# Mutating a nanobody against an EthD domain-containing protein

## The starting design

The starting design was a nanobody modelled against an EthD domain-containing protein from Pseudomonadota, sitting across a loop and neighbouring helices. All structures were predicted, and every statement about binding rests on computed assessments of their interfaces, not on measurement.

Target: MLKMTMLVRRLPSLDHDEFDRYWREAHGPLVTRLALPLRIRRYVQTTVDAGDPVQDALRQARGTLAVDFDGLGELWWDSLDDYRAVRSTPEGLAAVAEVTADERRFVDLSRSCLWFGIERPMIG

Starting nanobody: DVQLQASGGGSVQAGGSLRLSCVASQNIDSFSNMGWYRQVPGSQRERVALIINVVASYAGSVEGRFTISRDNAKNSIYLQMNNLKPEDSAVYYCRAYKGENYWGQGTQVTVSS

Numbering is sequential along each chain, not by an antibody scheme, and residues belong to the binder unless marked as the target's.

In CDR2, L50, I52, N53, V55 and A56 covered target L14, E18, R21, Y22 and R105. In CDR1, S32 hydrogen-bonded to the backbone of target R104, and N33 to target S13. Framework R47 formed a salt bridge with target E18, while CDR3's Y97 lay against target L11 and S13. Each trial mutated the current lead, initially this design.

## I52->W + S57->G + Y97->F

Under these mutations, predicted affinity fell sharply. The variant could not be placed reliably. I52 had nestled against target L14, Y22 and R105, where tryptophan may have been too bulky.

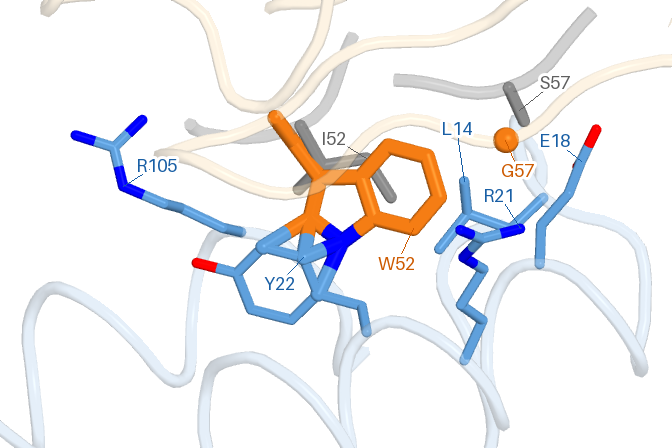
I52->W and S57->G near target L14, E18 and Y22, with old side chains gray, new ones orange and target residues blue. These views use one predicted model apiece and draw its polar contacts as dashes; a bond that most other predictions lack is treated as absent in the text.

## N53->G + A56->T + S57->Y

These mutations left the modelled hold about as it was, and the lead stood. Y57 hydrogen-bonded to the backbone of target E18 and Y22, which serine had not. G53, however, surrendered the hydrogen bond to target Y22, so gains and losses may have cancelled.

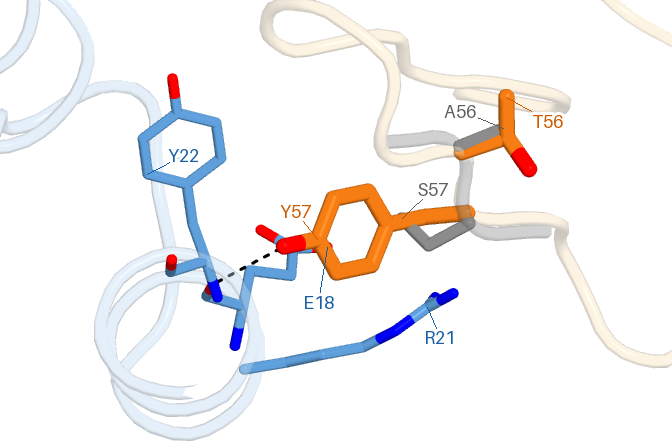
S57->Y and A56->T beside target E18, R21 and Y22.

## L50->H + N53->P + S57->E

This combination greatly reduced predicted binding. No dependable complex emerged. Histidine replaced a leucine touching target L14, proline could stiffen CDR2, and glutamate risked repelling target E18.

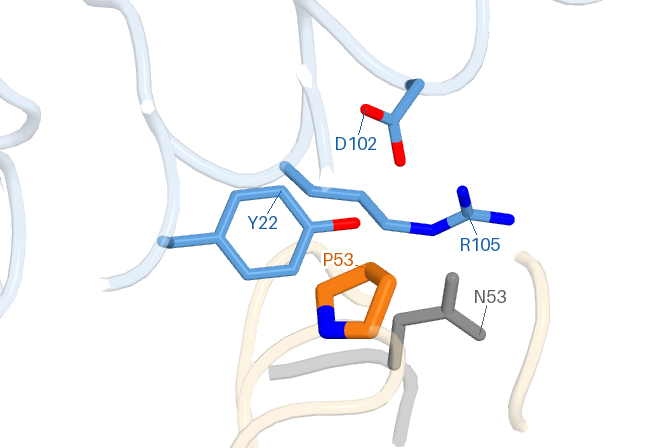
N53->P overlaid on the lead's pose, near target Y22, D102 and R105.

## N33->V + I52->L + S57->G

Computed affinity dropped steeply with these mutations. The binding position became uncertain. Valine could not keep N33's side-chain hydrogen bond to target S13, and leucine branches differently from isoleucine; either might have mattered.

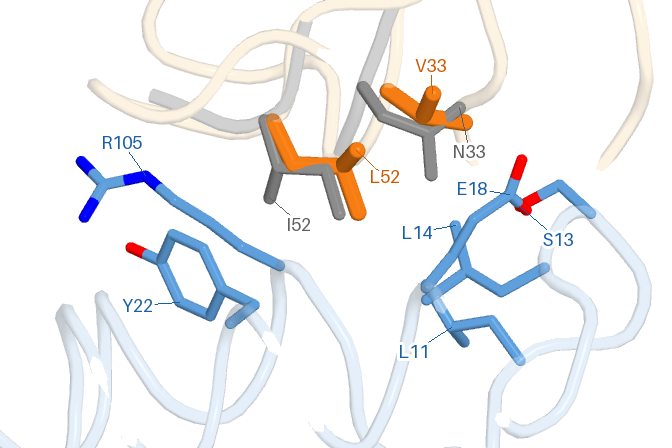
I52->L and N33->V overlaid on the lead's pose, near target S13, L14 and Y22.

## S32->P + S57->P + Y97->H

This set left the predicted hold far looser. No trustworthy placement was found. The prolines may have distorted CDR1 and CDR2, while histidine offered target L11 a less hydrophobic partner.

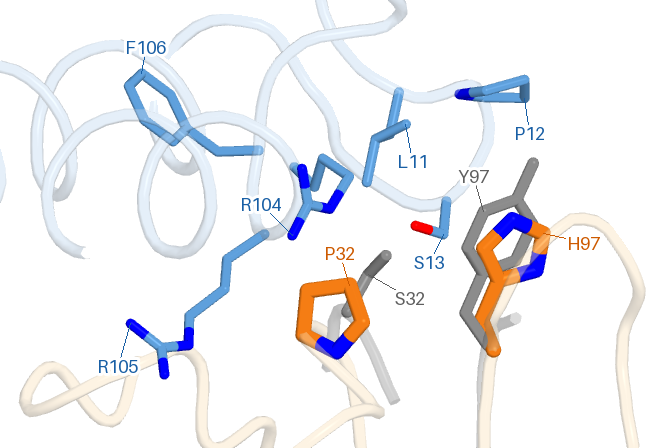
Y97->H and S32->P overlaid on the lead's pose, near target L11, R104 and R105.

## L50->I + I52->F + A56->P

These CDR2 mutations severely reduced modelled binding. The complex was too uncertain to interpret. The first two reshaped the surface facing target L14, and proline may have disturbed A56's backbone hydrogen bond to target R21.

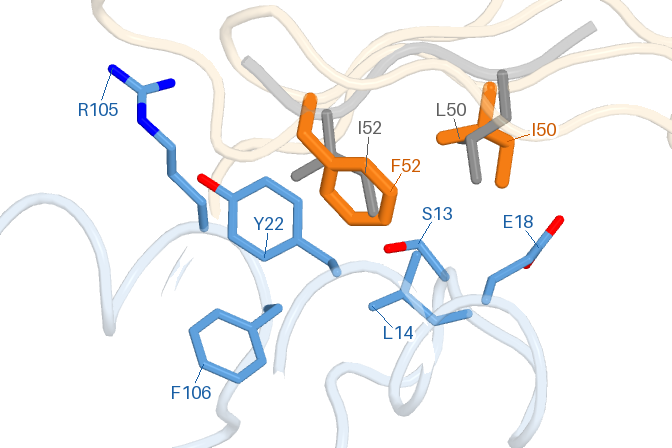
I52->F and L50->I near target L14, E18 and Y22.

## I52->V + N53->Y + S57->K

Predicted affinity went down under these mutations. K57 formed salt bridges with target D15 and E18, but the shorter V52 no longer reached target L14. Y53 lost the hydrogen bond to target Y22, and R47 lost its bond to the backbone of target S13. The new charge pairing apparently could not compensate.

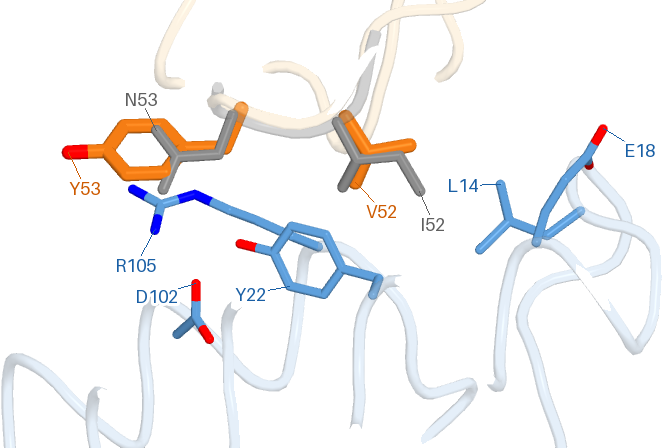
I52->V and N53->Y near target L14, Y22 and R105.

## S32->N + N53->G + S57->F

The computed hold stayed roughly unchanged with this set, and the lead remained. N32 kept the bond to target R104 and reached target L11, F57 rested against target E18 and R21, and D29 paired with target R105. G53's retreat from target Y22 may have offset these additions.

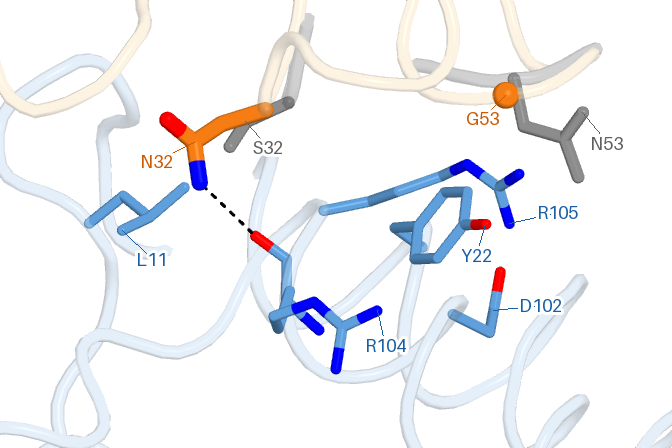
S32->N and N53->G near target L11, Y22 and R105.

## S32->Y + N33->Q + V54->R

These mutations boosted predicted binding, and the variant became the current lead. Y32 traded serine's hydrogen bond for packing against target R104 as well as R105; aromatic rings sit well along arginine side chains. The longer Q33 kept the bond to target S13 and reached the backbone of target R105. CDR2's R54 made no lasting contact, suggesting that the gain came from CDR1.

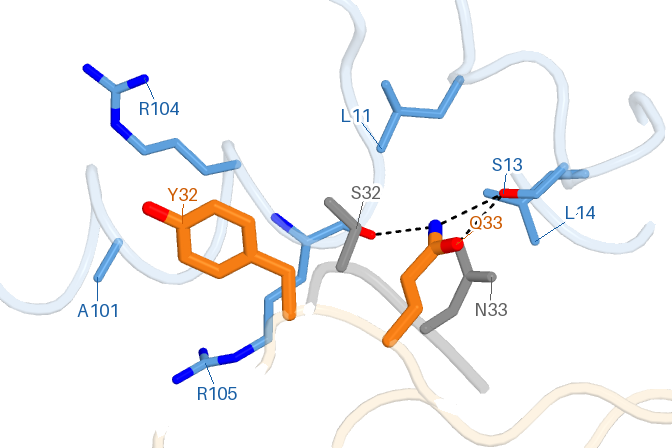
N33->Q and S32->Y near target S13, R104 and R105.

## Y32->F + V55->F + S57->K

Modelled affinity declined under these mutations. F32 and F55 retained their predecessors' partners, and K57 added a salt bridge with target E18. Yet L50 left target S13 and L14, and A56 lost its bond to target R21, suggesting that CDR2 had shifted.

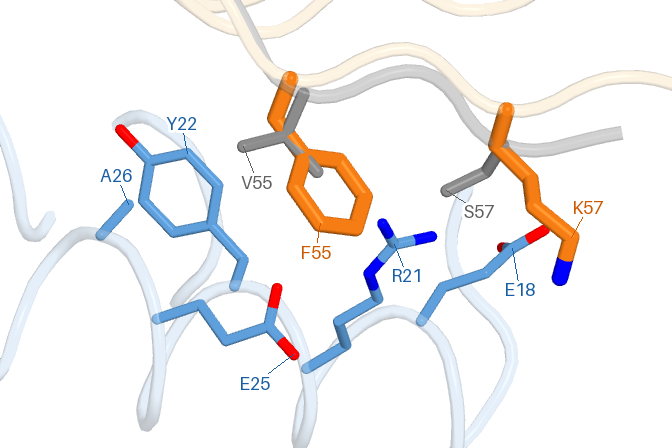
V55->F and S57->K beside target E18, R21 and Y22.

## Y32->W + N53->Y + S57->H

This set left the predicted hold much looser. W32 still lay against target R104 and R105, Y53 pressed against target Y22 and R105, and H57 reached target R21. However, L50 left target S13 and L14, and Y97 left target L11. The larger rings may have displaced the binder from that loop.

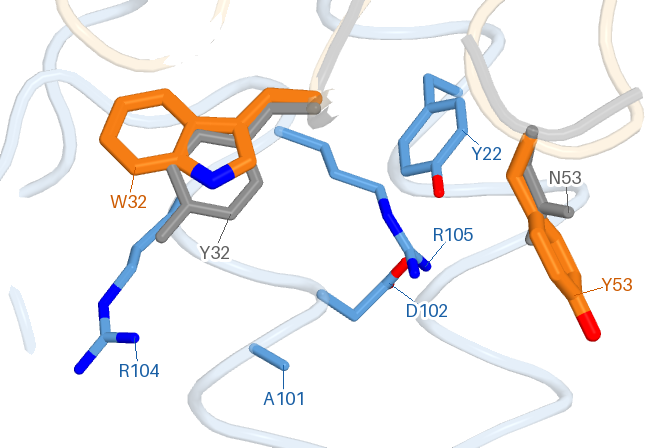
Y32->W and N53->Y near target Y22, R104 and R105.

## Y32->A + Q33->N + A56->P

These mutations reduced computed binding. A32 lost target R104, N33 no longer reached the backbone of target R105, and P56 forfeited the bond to target R21. Extra contact between Y97 and target P12 and S13 seemingly did not make up the difference.

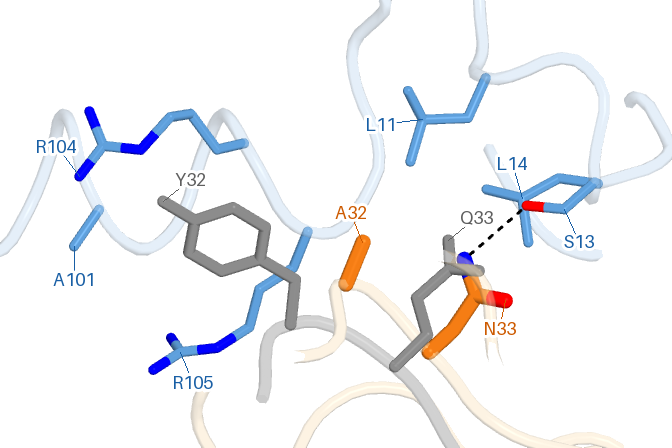
Q33->N and Y32->A near target S13, R104 and R105.

## I52->V + S57->R + R95->D

Predicted affinity fell markedly under these mutations. The variant had no reliable placement. Valine again shortened the side chain facing target L14, while aspartate reversed a CDR3 charge that had only grazed target S13.

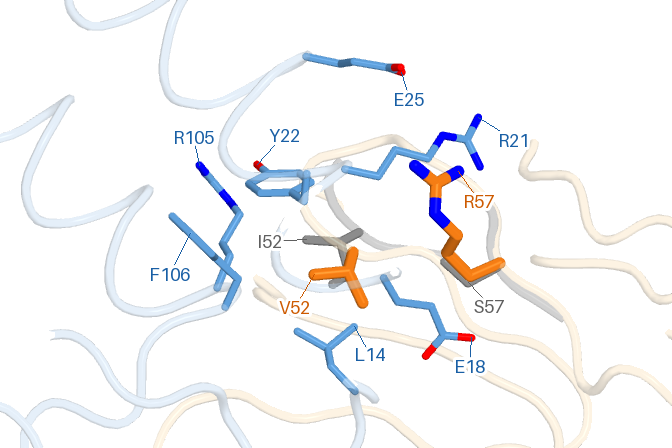
I52->V and S57->R overlaid on the lead's pose, near target L14, E18 and Y22.

## D29->Q + V55->I + S57->Y

This set tightened the modelled hold and became the current lead. Y57 added a hydrogen bond to the backbone of target E18, I55 stayed against target Y22, and R54 now bonded to the backbone of target E25. CDR1's Q29 made no persistent contact. A closer fit along the helix may have outweighed L50's departure from target S13 and L14.

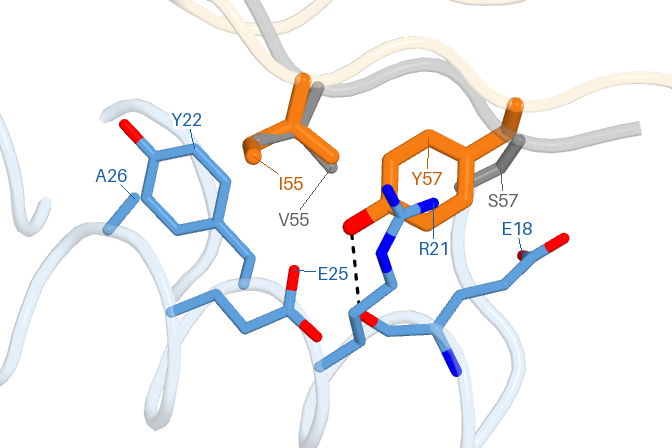
V55->I and S57->Y beside target E18, Y22 and E25.

## F31->L + A56->T + N101->D

These mutations boosted predicted binding and were carried forward. T56 preserved the backbone bond to target R21, which I55 now also touched. CDR1's L31 only brushed target R105, and CDR3's D101 had no steady partner, so the contacts explained little of the gain.

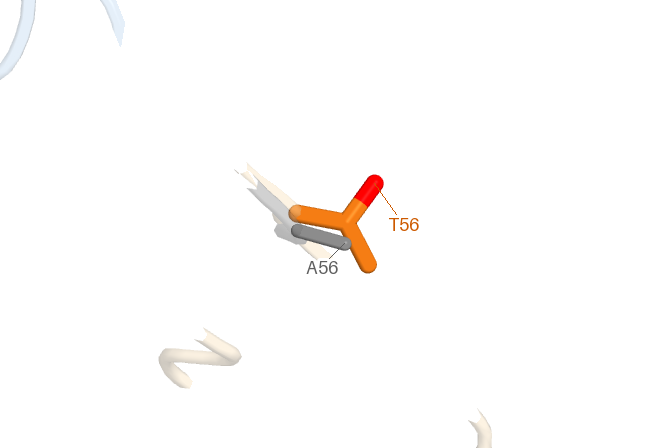
A56->T, with no target residue close enough to be drawn.

## Y32->Q + Q33->T + Y97->I

Computed affinity went far down with this set. Q32 bonded to the backbone of target R104 but lost the ring's packing. The shorter T33 gave up the hydrogen bonds to target S13 and R105, and I97 lost target L11. Together these losses probably loosened one side of the interface.

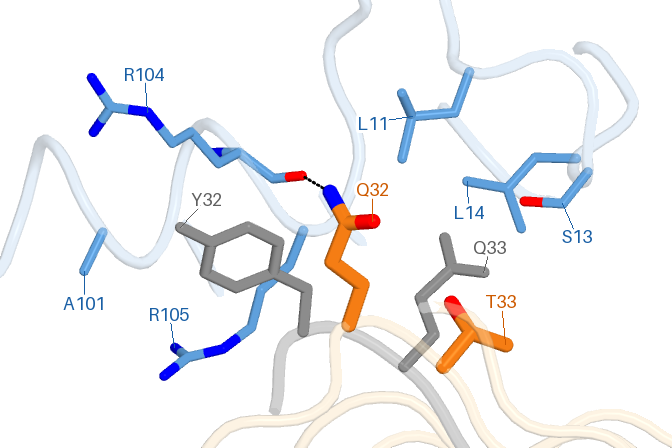
Y32->Q and Q33->T near target S13, R104 and R105.

## Y32->H + I55->R + R95->T

These mutations left the predicted hold far weaker. No credible complex was obtained. I55 had fitted against target R21, Y22 and A26, where arginine would bring like charges together; histidine may also have suited target R104 and R105 less well than tyrosine.

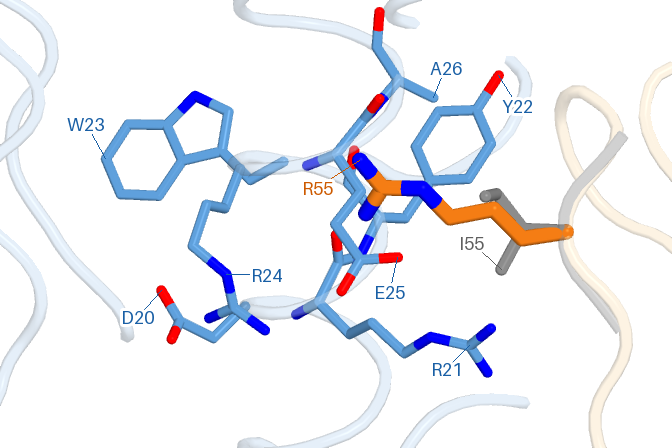
I55->R overlaid on the lead's pose, near target R21, Y22 and A26.

## The final design

The best design came from F31->L + A56->T + N101->D, on top of S32->Y + N33->Q + V54->R and D29->Q + V55->I + S57->Y. Its interface was confidently modelled, and its predicted binding far exceeded that of the start.

Final nanobody: DVQLQASGGGSVQAGGSLRLSCVASQNIQSLYQMGWYRQVPGSQRERVALIINRITYYAGSVEGRFTISRDNAKNSIYLQMNNLKPEDSAVYYCRAYKGEDYWGQGTQVTVSS

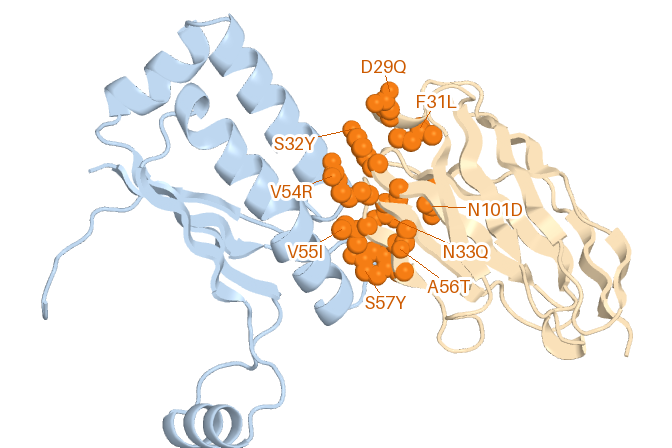
The final complex, with the target pale blue, the binder pale orange and side chains that differ from the start as orange spheres.

## What this target wants from a binder

Because mutations always came in groups, these preferences are inferences. The predictions favored isoleucine at 52 against target L14, Y22 and R105; every variant replacing it fared worse. They also favored a branched hydrophobe at 55 against target R21, Y22 and A26, a compact residue at 53, and alanine or threonine at 56 to preserve the backbone bond to target R21. Tyrosine at 57 suited target E18, although it did not guarantee a gain.

In CDR1, the predictions favored tyrosine at 32 against target R104 and R105, with glutamine at 33 bridging target S13 and R105. R47 paired with target E18 and Y97 covered target L11 to complete the interface.

They disfavored sets containing proline in the binding loops, tyrosine at 53, glycine or a charged residue at 57, or replacements of L50, R95 or Y97. Overall, close fit and hydrogen bonds to the target's backbone appeared more useful than added salt bridges.